The target was a phospholipase A2 from oysters (Ostreidae), or possibly one domain of it: MHSNAIAKLGLVEQYAGRRKRDLTQFGHMIYSSTGRDPFEFIDYGNWCGLGGNGSVIDAIDECCFHHDNCYAVIIGIPACGSVYTTKYNFNISKGEIECHDERPCERALCNCDRRASLCFHANRKAYNSTNKGILAKLISKLLKGFSIKKRIPIQAE

The starting design was a 90-residue minibinder: MSELERLPLEEAARLAEEAYERAREGRRPLFGPPPPDFELVEAYYLDGASPESVLEIFFEEELPGNEVHYGLAEDDRGRPFLMVFRRRPR

A model of the two together, with the target as the first chain:
Amino acid sequence: MHSNAIAKLGLVEQYAGRRKRDLTQFGHMIYSSTGRDPFEFIDYGNWCGLGGNGSVIDAIDECCFHHDNCYAVIIGIPACGSVYTTKYNFNISKGEIECHDERPCERALCNCDRRASLCFHANRKAYNSTNKGILAKLISKLLKGFSIKKRIPIQAE
Amino acid sequence: MSELERLPLEEAARLAEEAYERAREGRRPLFGPPPPDFELVEAYYLDGASPESVLEIFFEEELPGNEVHYGLAEDDRGRPFLMVFRRRPR
Repeated sequence: MHSNAIAKLGLVEQYAGRRKRDLTQFGHMIYSSTGRDPFEFIDYGNWCGLGGNGSVIDAIDECCFHHDNCYAVIIGIPACGSVYTTKYNFNISKGEIECHDERPCERALCNCDRRASLCFHANRKAYNSTNKGILAKLISKLLKGFSIKKRIPIQAE
Repeated sequence: MSELERLPLEEAARLAEEAYERAREGRRPLFGPPPPDFELVEAYYLDGASPESVLEIFFEEELPGNEVHYGLAEDDRGRPFLMVFRRRPR
């Protein structure tokens, strides 16, 4: 594993860069709701992040399963554009997330993200770093091997 | 809002099972069935429906995170339908 550490570094940068560009509003919503870095949800369980297959493995993964299916409905509507580039309007007050858009596509996308963020908050104690995906685990091992600062969310095991 | 063509729930459940079999063969209209504590409460055919009509289902009153699940499926003739599931009361 350690001999391939350098070859995997390019995947780390692509992974992190893609998440920031693609999910800024959702990431803000997640952070505001949970206090966790949104990147902790990029590659978790069978349903959070880069894919969706298999059984739901815990309550956090269940949140992602519902979110992926919510997105699938919107993606199936040609008039809605890309879920990754569509902007919506929301605010957060007293633990509530409020979606403001009049246009249906933006409102639906905001609602998908709202439900997932509230779900992550409600189930935050179920988050288990051992359920991170293989890519996330490799990234964590690479960063620990290079003595990267603690600000990168590497779980001490 | 345009009225969507409804399916009886028993028929929607049967059609969804058939769609899952087709998805296992390499097509994926659904990511998978919801967890067992969800129940199907509404189903609508989507062919001929306006995008606005379909998206208005998402305007229903906001619920805590994992209380609703949406799914897509197709029947034997390729007609797409939307399913709405809600978590059963405890």

The site was largely helical. It ran from the target's E62, F65 and H66, past V73 and I77, to P104, A108, R115 and C119, with W47 on a loop. All structures and binding effects described here were computed, not measured.

## Variant 1: G65E

The binder's loop residue G65 lay in faint contact with the target's R115 and C119. Under G65E, predicted binding was worse. No reliable bound arrangement emerged, so the cause was uncertain, although glutamate may have been too large or too polar for this spot.

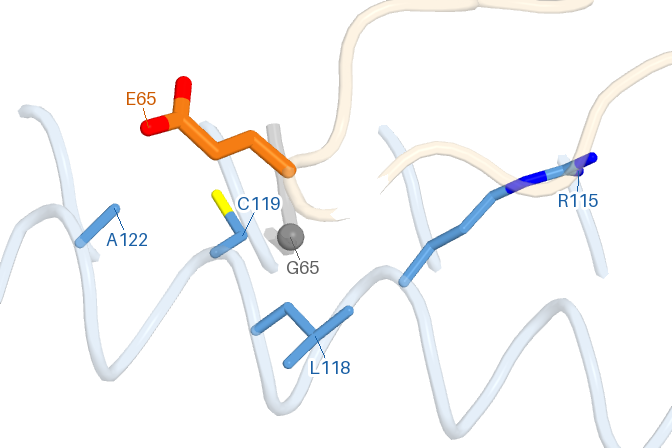
G65E is shown near the target's R115 and C119, with the old residue gray, the new side chain orange and target residues blue. Dashes in these pictures mark polar contacts in a single prediction; the text counts only contacts that most of the models share.

## Variant 2: L55A

L55, in the binder's second helix, rested against the target's P104 and A108. Swapped into the running best, L55A left predicted binding about the same. Alanine still reached P104, while the binder's P64 met target C119 and G65 formed a backbone hydrogen bond with target R115. Leucine's full length seemed dispensable here, but the edit was not kept.

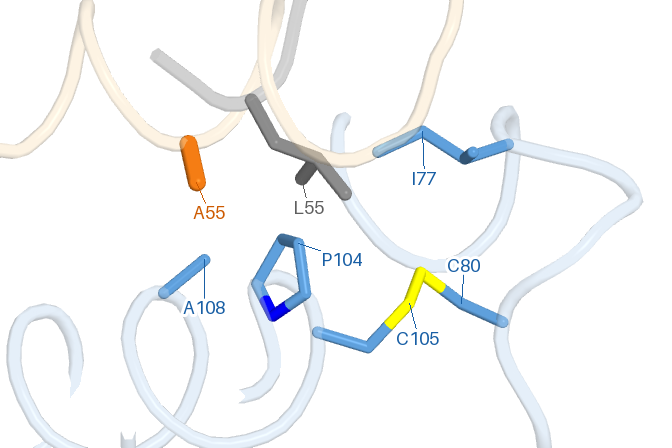
L55A is shown with the target's P104 and A108.

## Variant 3: H69Q

H69, on the binder's second strand, lay against the target's F65, H66 and N69 and hydrogen-bonded to H66. Predicted binding after H69Q deteriorated, and the complex could not be modelled reliably. Glutamine can form hydrogen bonds, but it lacks the flat ring that probably suited these aromatic neighbours.

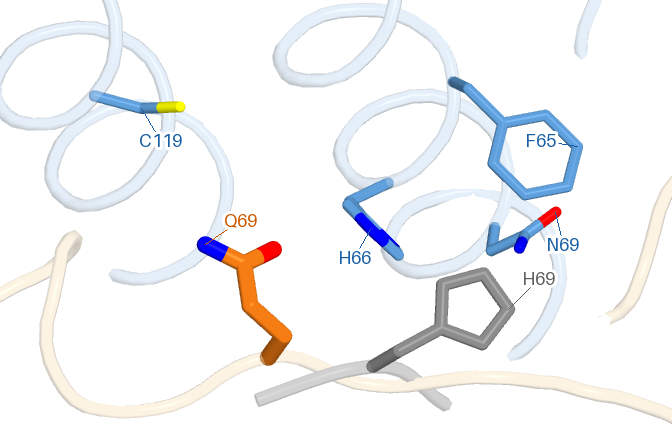
H69Q is shown with the target's F65, H66 and N69.

## Variant 4: G32R

The binder's loop residue G32 only grazed the target's F65. Under G32R, predicted binding was far better. Arginine lay against target W47 and F65 and hydrogen-bonded to the backbone of D68, probably filling space that glycine had left empty. Elsewhere, the binder's P64 met target L118 and C119, and G65 bonded to the R115 backbone. This variant became the running best.

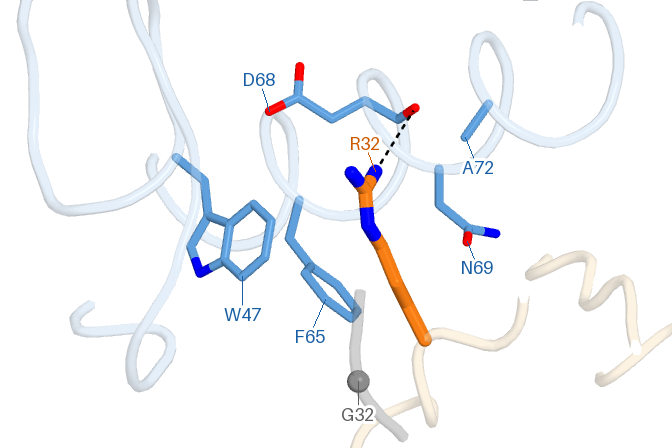
G32R is shown with the target's W47, F65 and D68.

## Variant 5: F58L

F58, in the binder's second helix, touched the target's C70, V73, I74 and A108, and its backbone bonded to R115. Swapped into the running best, F58L impaired predicted binding. Leucine kept that bond but packed only against V73. The binder's F59 shifted from target R107 toward C70 and R115, apparently without making up for the missing ring.

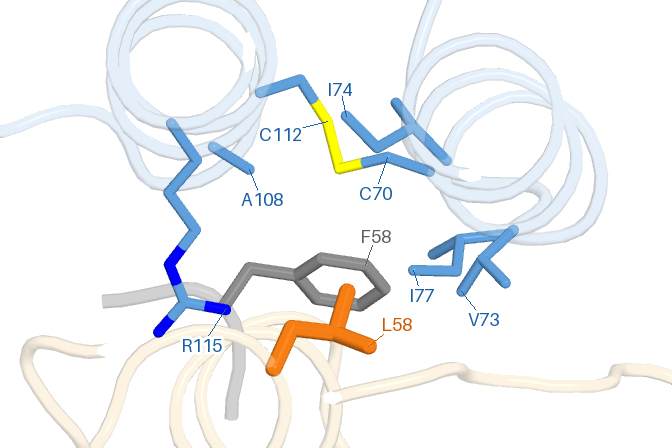
F58L is shown with the target's C70, V73, I74 and A108.

## Variant 6: L63F

L63, in a binder loop, made only glancing contact with the target's R115 and L118. Predicted binding after L63F deteriorated sharply. Phenylalanine merely brushed R115, while the binder's P64 lost its packing and G65 lost its backbone bond. The bulkier ring probably disturbed the loop that positioned them.

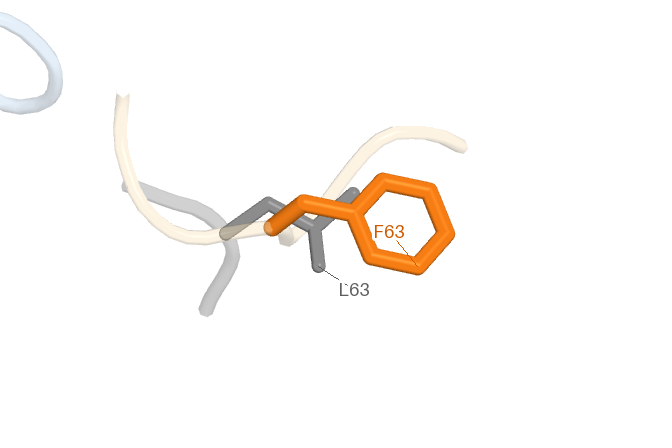
L63F is shown with no target residue close enough to be drawn.

## Variant 7: E61K

The binder's loop residue E61 hydrogen-bonded through its backbone to the target's R114. Under E61K, predicted binding was worse. The bond disappeared, leaving only marginal contact with target E98, C99, N111 and R114. A positive charge was probably unwelcome among the target's nearby arginines.

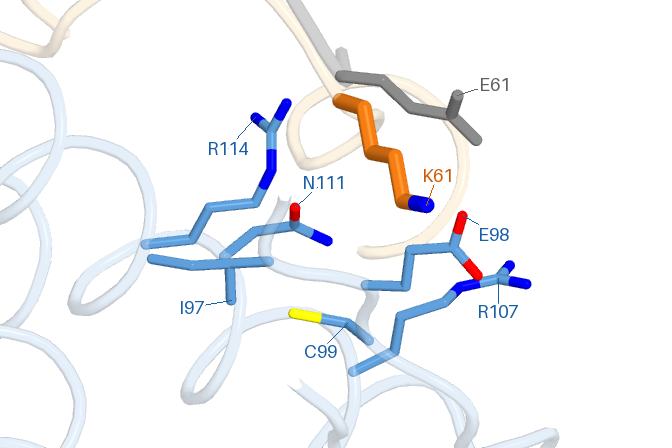
E61K is shown with the target's E98, R107, N111 and R114.

## Variant 8: G65A

In the running best, the binder's G65 shared a backbone hydrogen bond with the target's R115. Swapped in, G65A boosted predicted binding. Alanine preserved the bond and added packing against R115 and C119, while the binder's E61 gained contacts with target N111 and R115. A methyl group seemed to fit where glutamate had not. The edit was carried forward with G32R.

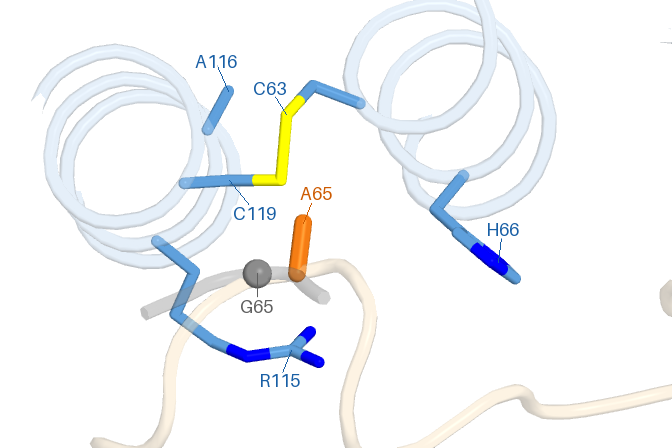
G65A is shown with the target's R115 and C119.

## Variant 9: E61D

The binder's E61 now leaned on the target's R115 and bonded through its backbone to N111. Predicted binding after E61D remained comparable. Aspartate kept the R115 contact but not the bond. Considered alongside E61K, this suggested that charge mattered more than length. The running best retained glutamate.

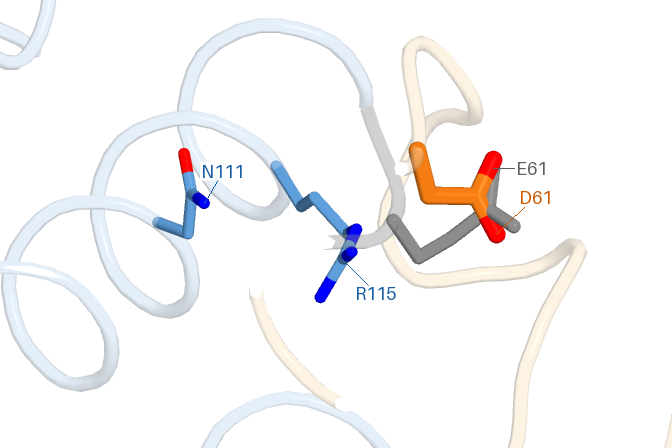
E61D is shown with the target's N111 and R115.

## Variant 10: L55I

At this stage the binder's L55 touched the target's I74, I77 and P104. Under L55I, predicted binding was worse. Isoleucine touched P104 and A108 instead, and the binder's E61 lost contact with target R115. Since alanine had been tolerated earlier, branching close to the helical backbone was a likelier cause than lost packing alone.

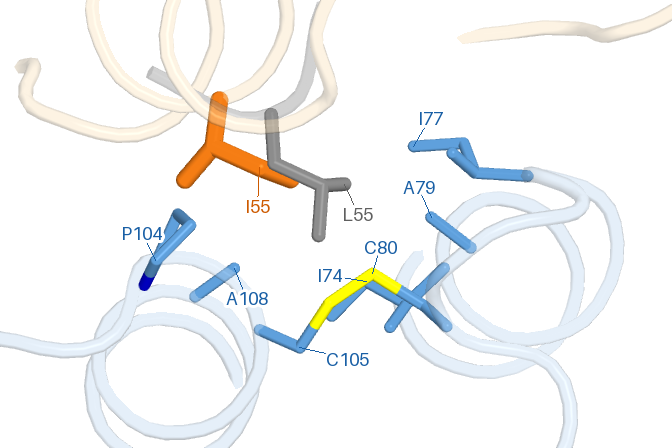
L55I is shown with the target's I74, I77, P104 and A108.

## Variant 11: F38E

F38, on the binder's first strand, rested against the target's H66. Swapped into the running best, F38E severely impaired predicted binding and left no dependable model of the complex. Losing the ring and placing a negative charge near target E62 may both have contributed.

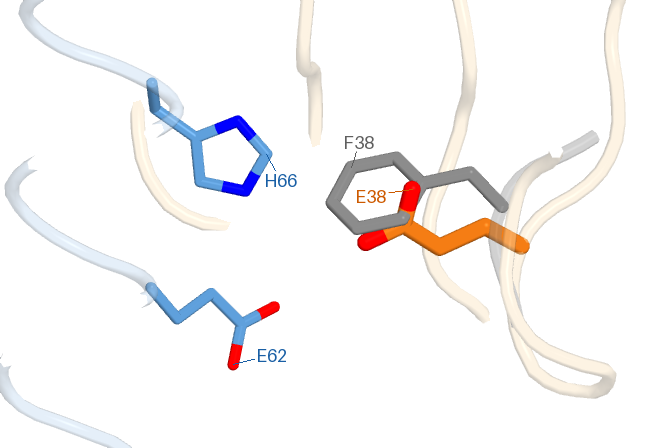
F38E is shown with the target's E62 and H66.

## Variant 12: V68I

V68, on the binder's second strand, bonded through its backbone to the target's R115. Predicted binding after V68I improved. Isoleucine itself only skimmed target H66 and R115, so its own contacts did not explain the gain. The effect may have been indirect: the backbones of binder F58 and E60 now bonded to R115, and P35 reached H66, although L55 and E61 lost some contacts. The edit joined the running best.

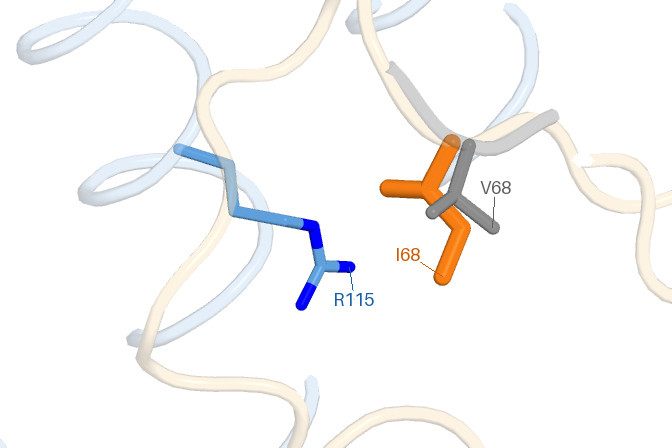
V68I is shown with the target's R115.

## Variant 13: F59W

The binder's loop residue F59 lay across the target's P104, R107 and A108. Under F59W, predicted binding was worse. Tryptophan retained only R107, and the binder's F58 lost target I77, although a salt bridge formed between binder E62 and target R114. The larger ring probably fitted this patch less well.

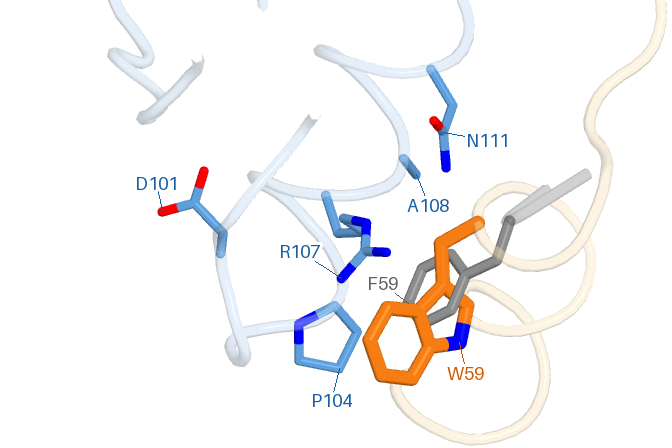
F59W is shown with the target's P104, R107 and A108.

## Variant 14: F58L

The binder's F58 now touched the target's I77 as well as C70, V73, I74 and A108. Swapped into this later running best, F58L did not appreciably alter predicted binding. Leucine held V73, I74 and A108, and its backbone bond moved from R115 to N111, while the binder's L55 gained target I77 and A108. This fuller packing may explain why the same edit had cost more earlier. Phenylalanine was retained.

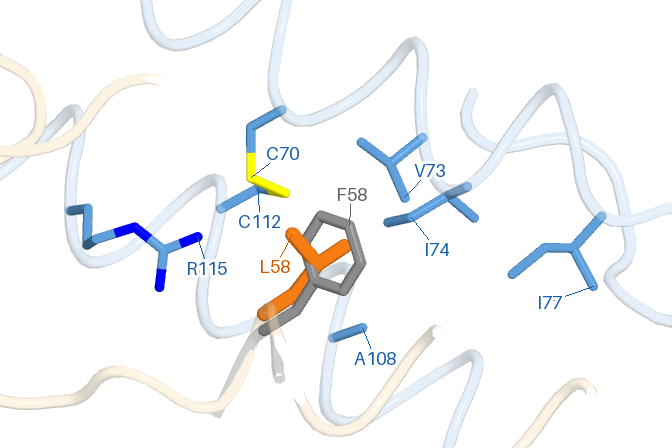
F58L is shown with the target's V73, I74, I77 and A108.

## Variant 15: N66S

N66, in a binder loop, packed against the target's C119. Predicted binding after N66S deteriorated greatly. Serine had only tenuous contact with target E62, H66 and C119, and the binder's P35 lost H66. Serine was probably too short, and asparagine may also have helped shape the loop.

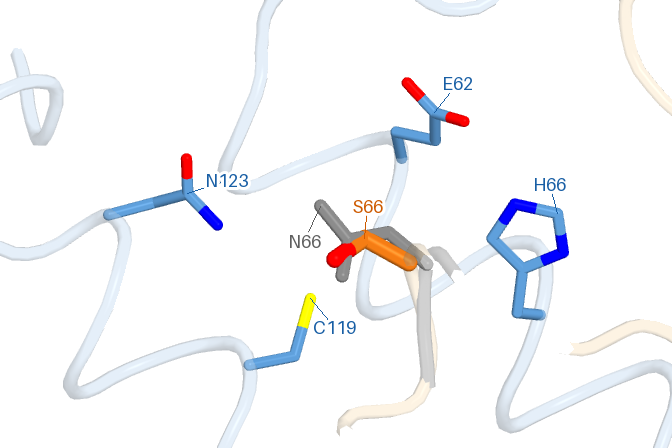
N66S is shown with the target's E62, H66 and C119.

## Variant 16: P64E

The binder's loop residue P64 sat against the target's L118 and C119. Under P64E, predicted binding was far worse. Glutamate touched the same residues, so the contacts offered little explanation. Proline's rigidity may have mattered, or a charge may have been costly against this nonpolar surface.

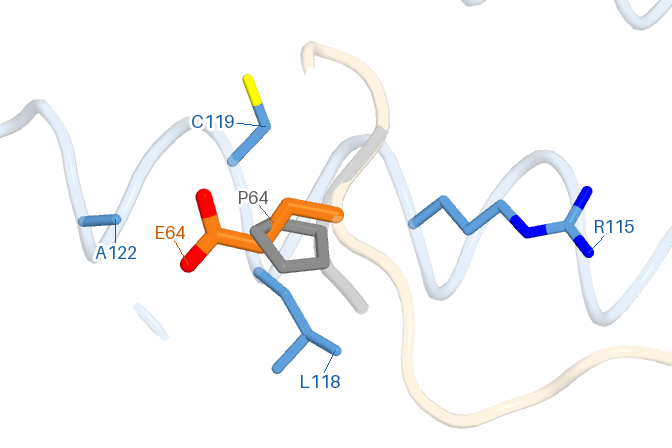
P64E is shown with the target's L118 and C119.

## The resulting design

The best design overall was G32R+G65A+V68I: MSELERLPLEEAARLAEEAYERAREGRRPLFRPPPPDFELVEAYYLDGASPESVLEIFFEEELPANEIHYGLAEDDRGRPFLMVFRRRPR

Its interface was modelled with confidence, and it was predicted to bind far better than the starting design.

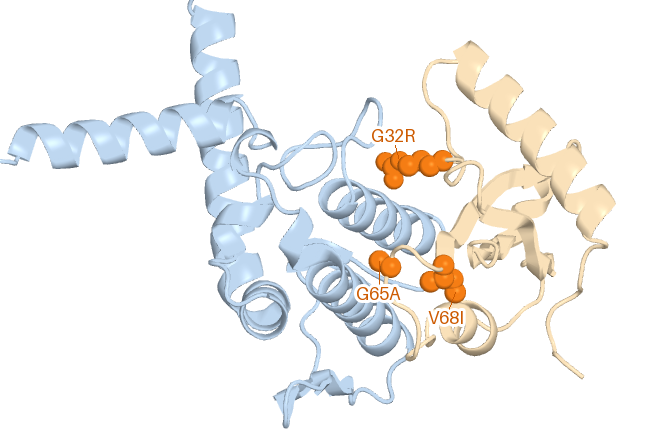
The whole final complex is shown with the target pale blue, the binder pale orange and the side chains that differ from the start as orange spheres.

## What the predictions favored

Near the target's W47, F65 and H66, the predictions favored long or ring-bearing binder side chains: arginine at 32, phenylalanine at 38 and histidine at 69. Along the target's R115, L118 and C119, they favored a closely fitted loop with leucine at 63, proline at 64, alanine at 65 and asparagine at 66, followed by isoleucine at strand position 68. Beside the target's arginines, binder position 61 accepted either acidic residue.

The target's nonpolar surface around V73, I74, P104 and A108 suited phenylalanine at binder positions 58 and 59, although leucine could serve at 58 in one background. Position 55 tolerated leucine or alanine.

The predictions disfavored glutamate at binder positions 38, 64 and 65, lysine at 61, isoleucine at 55, added bulk at 59 and 63, serine at 66 and glutamine at 69.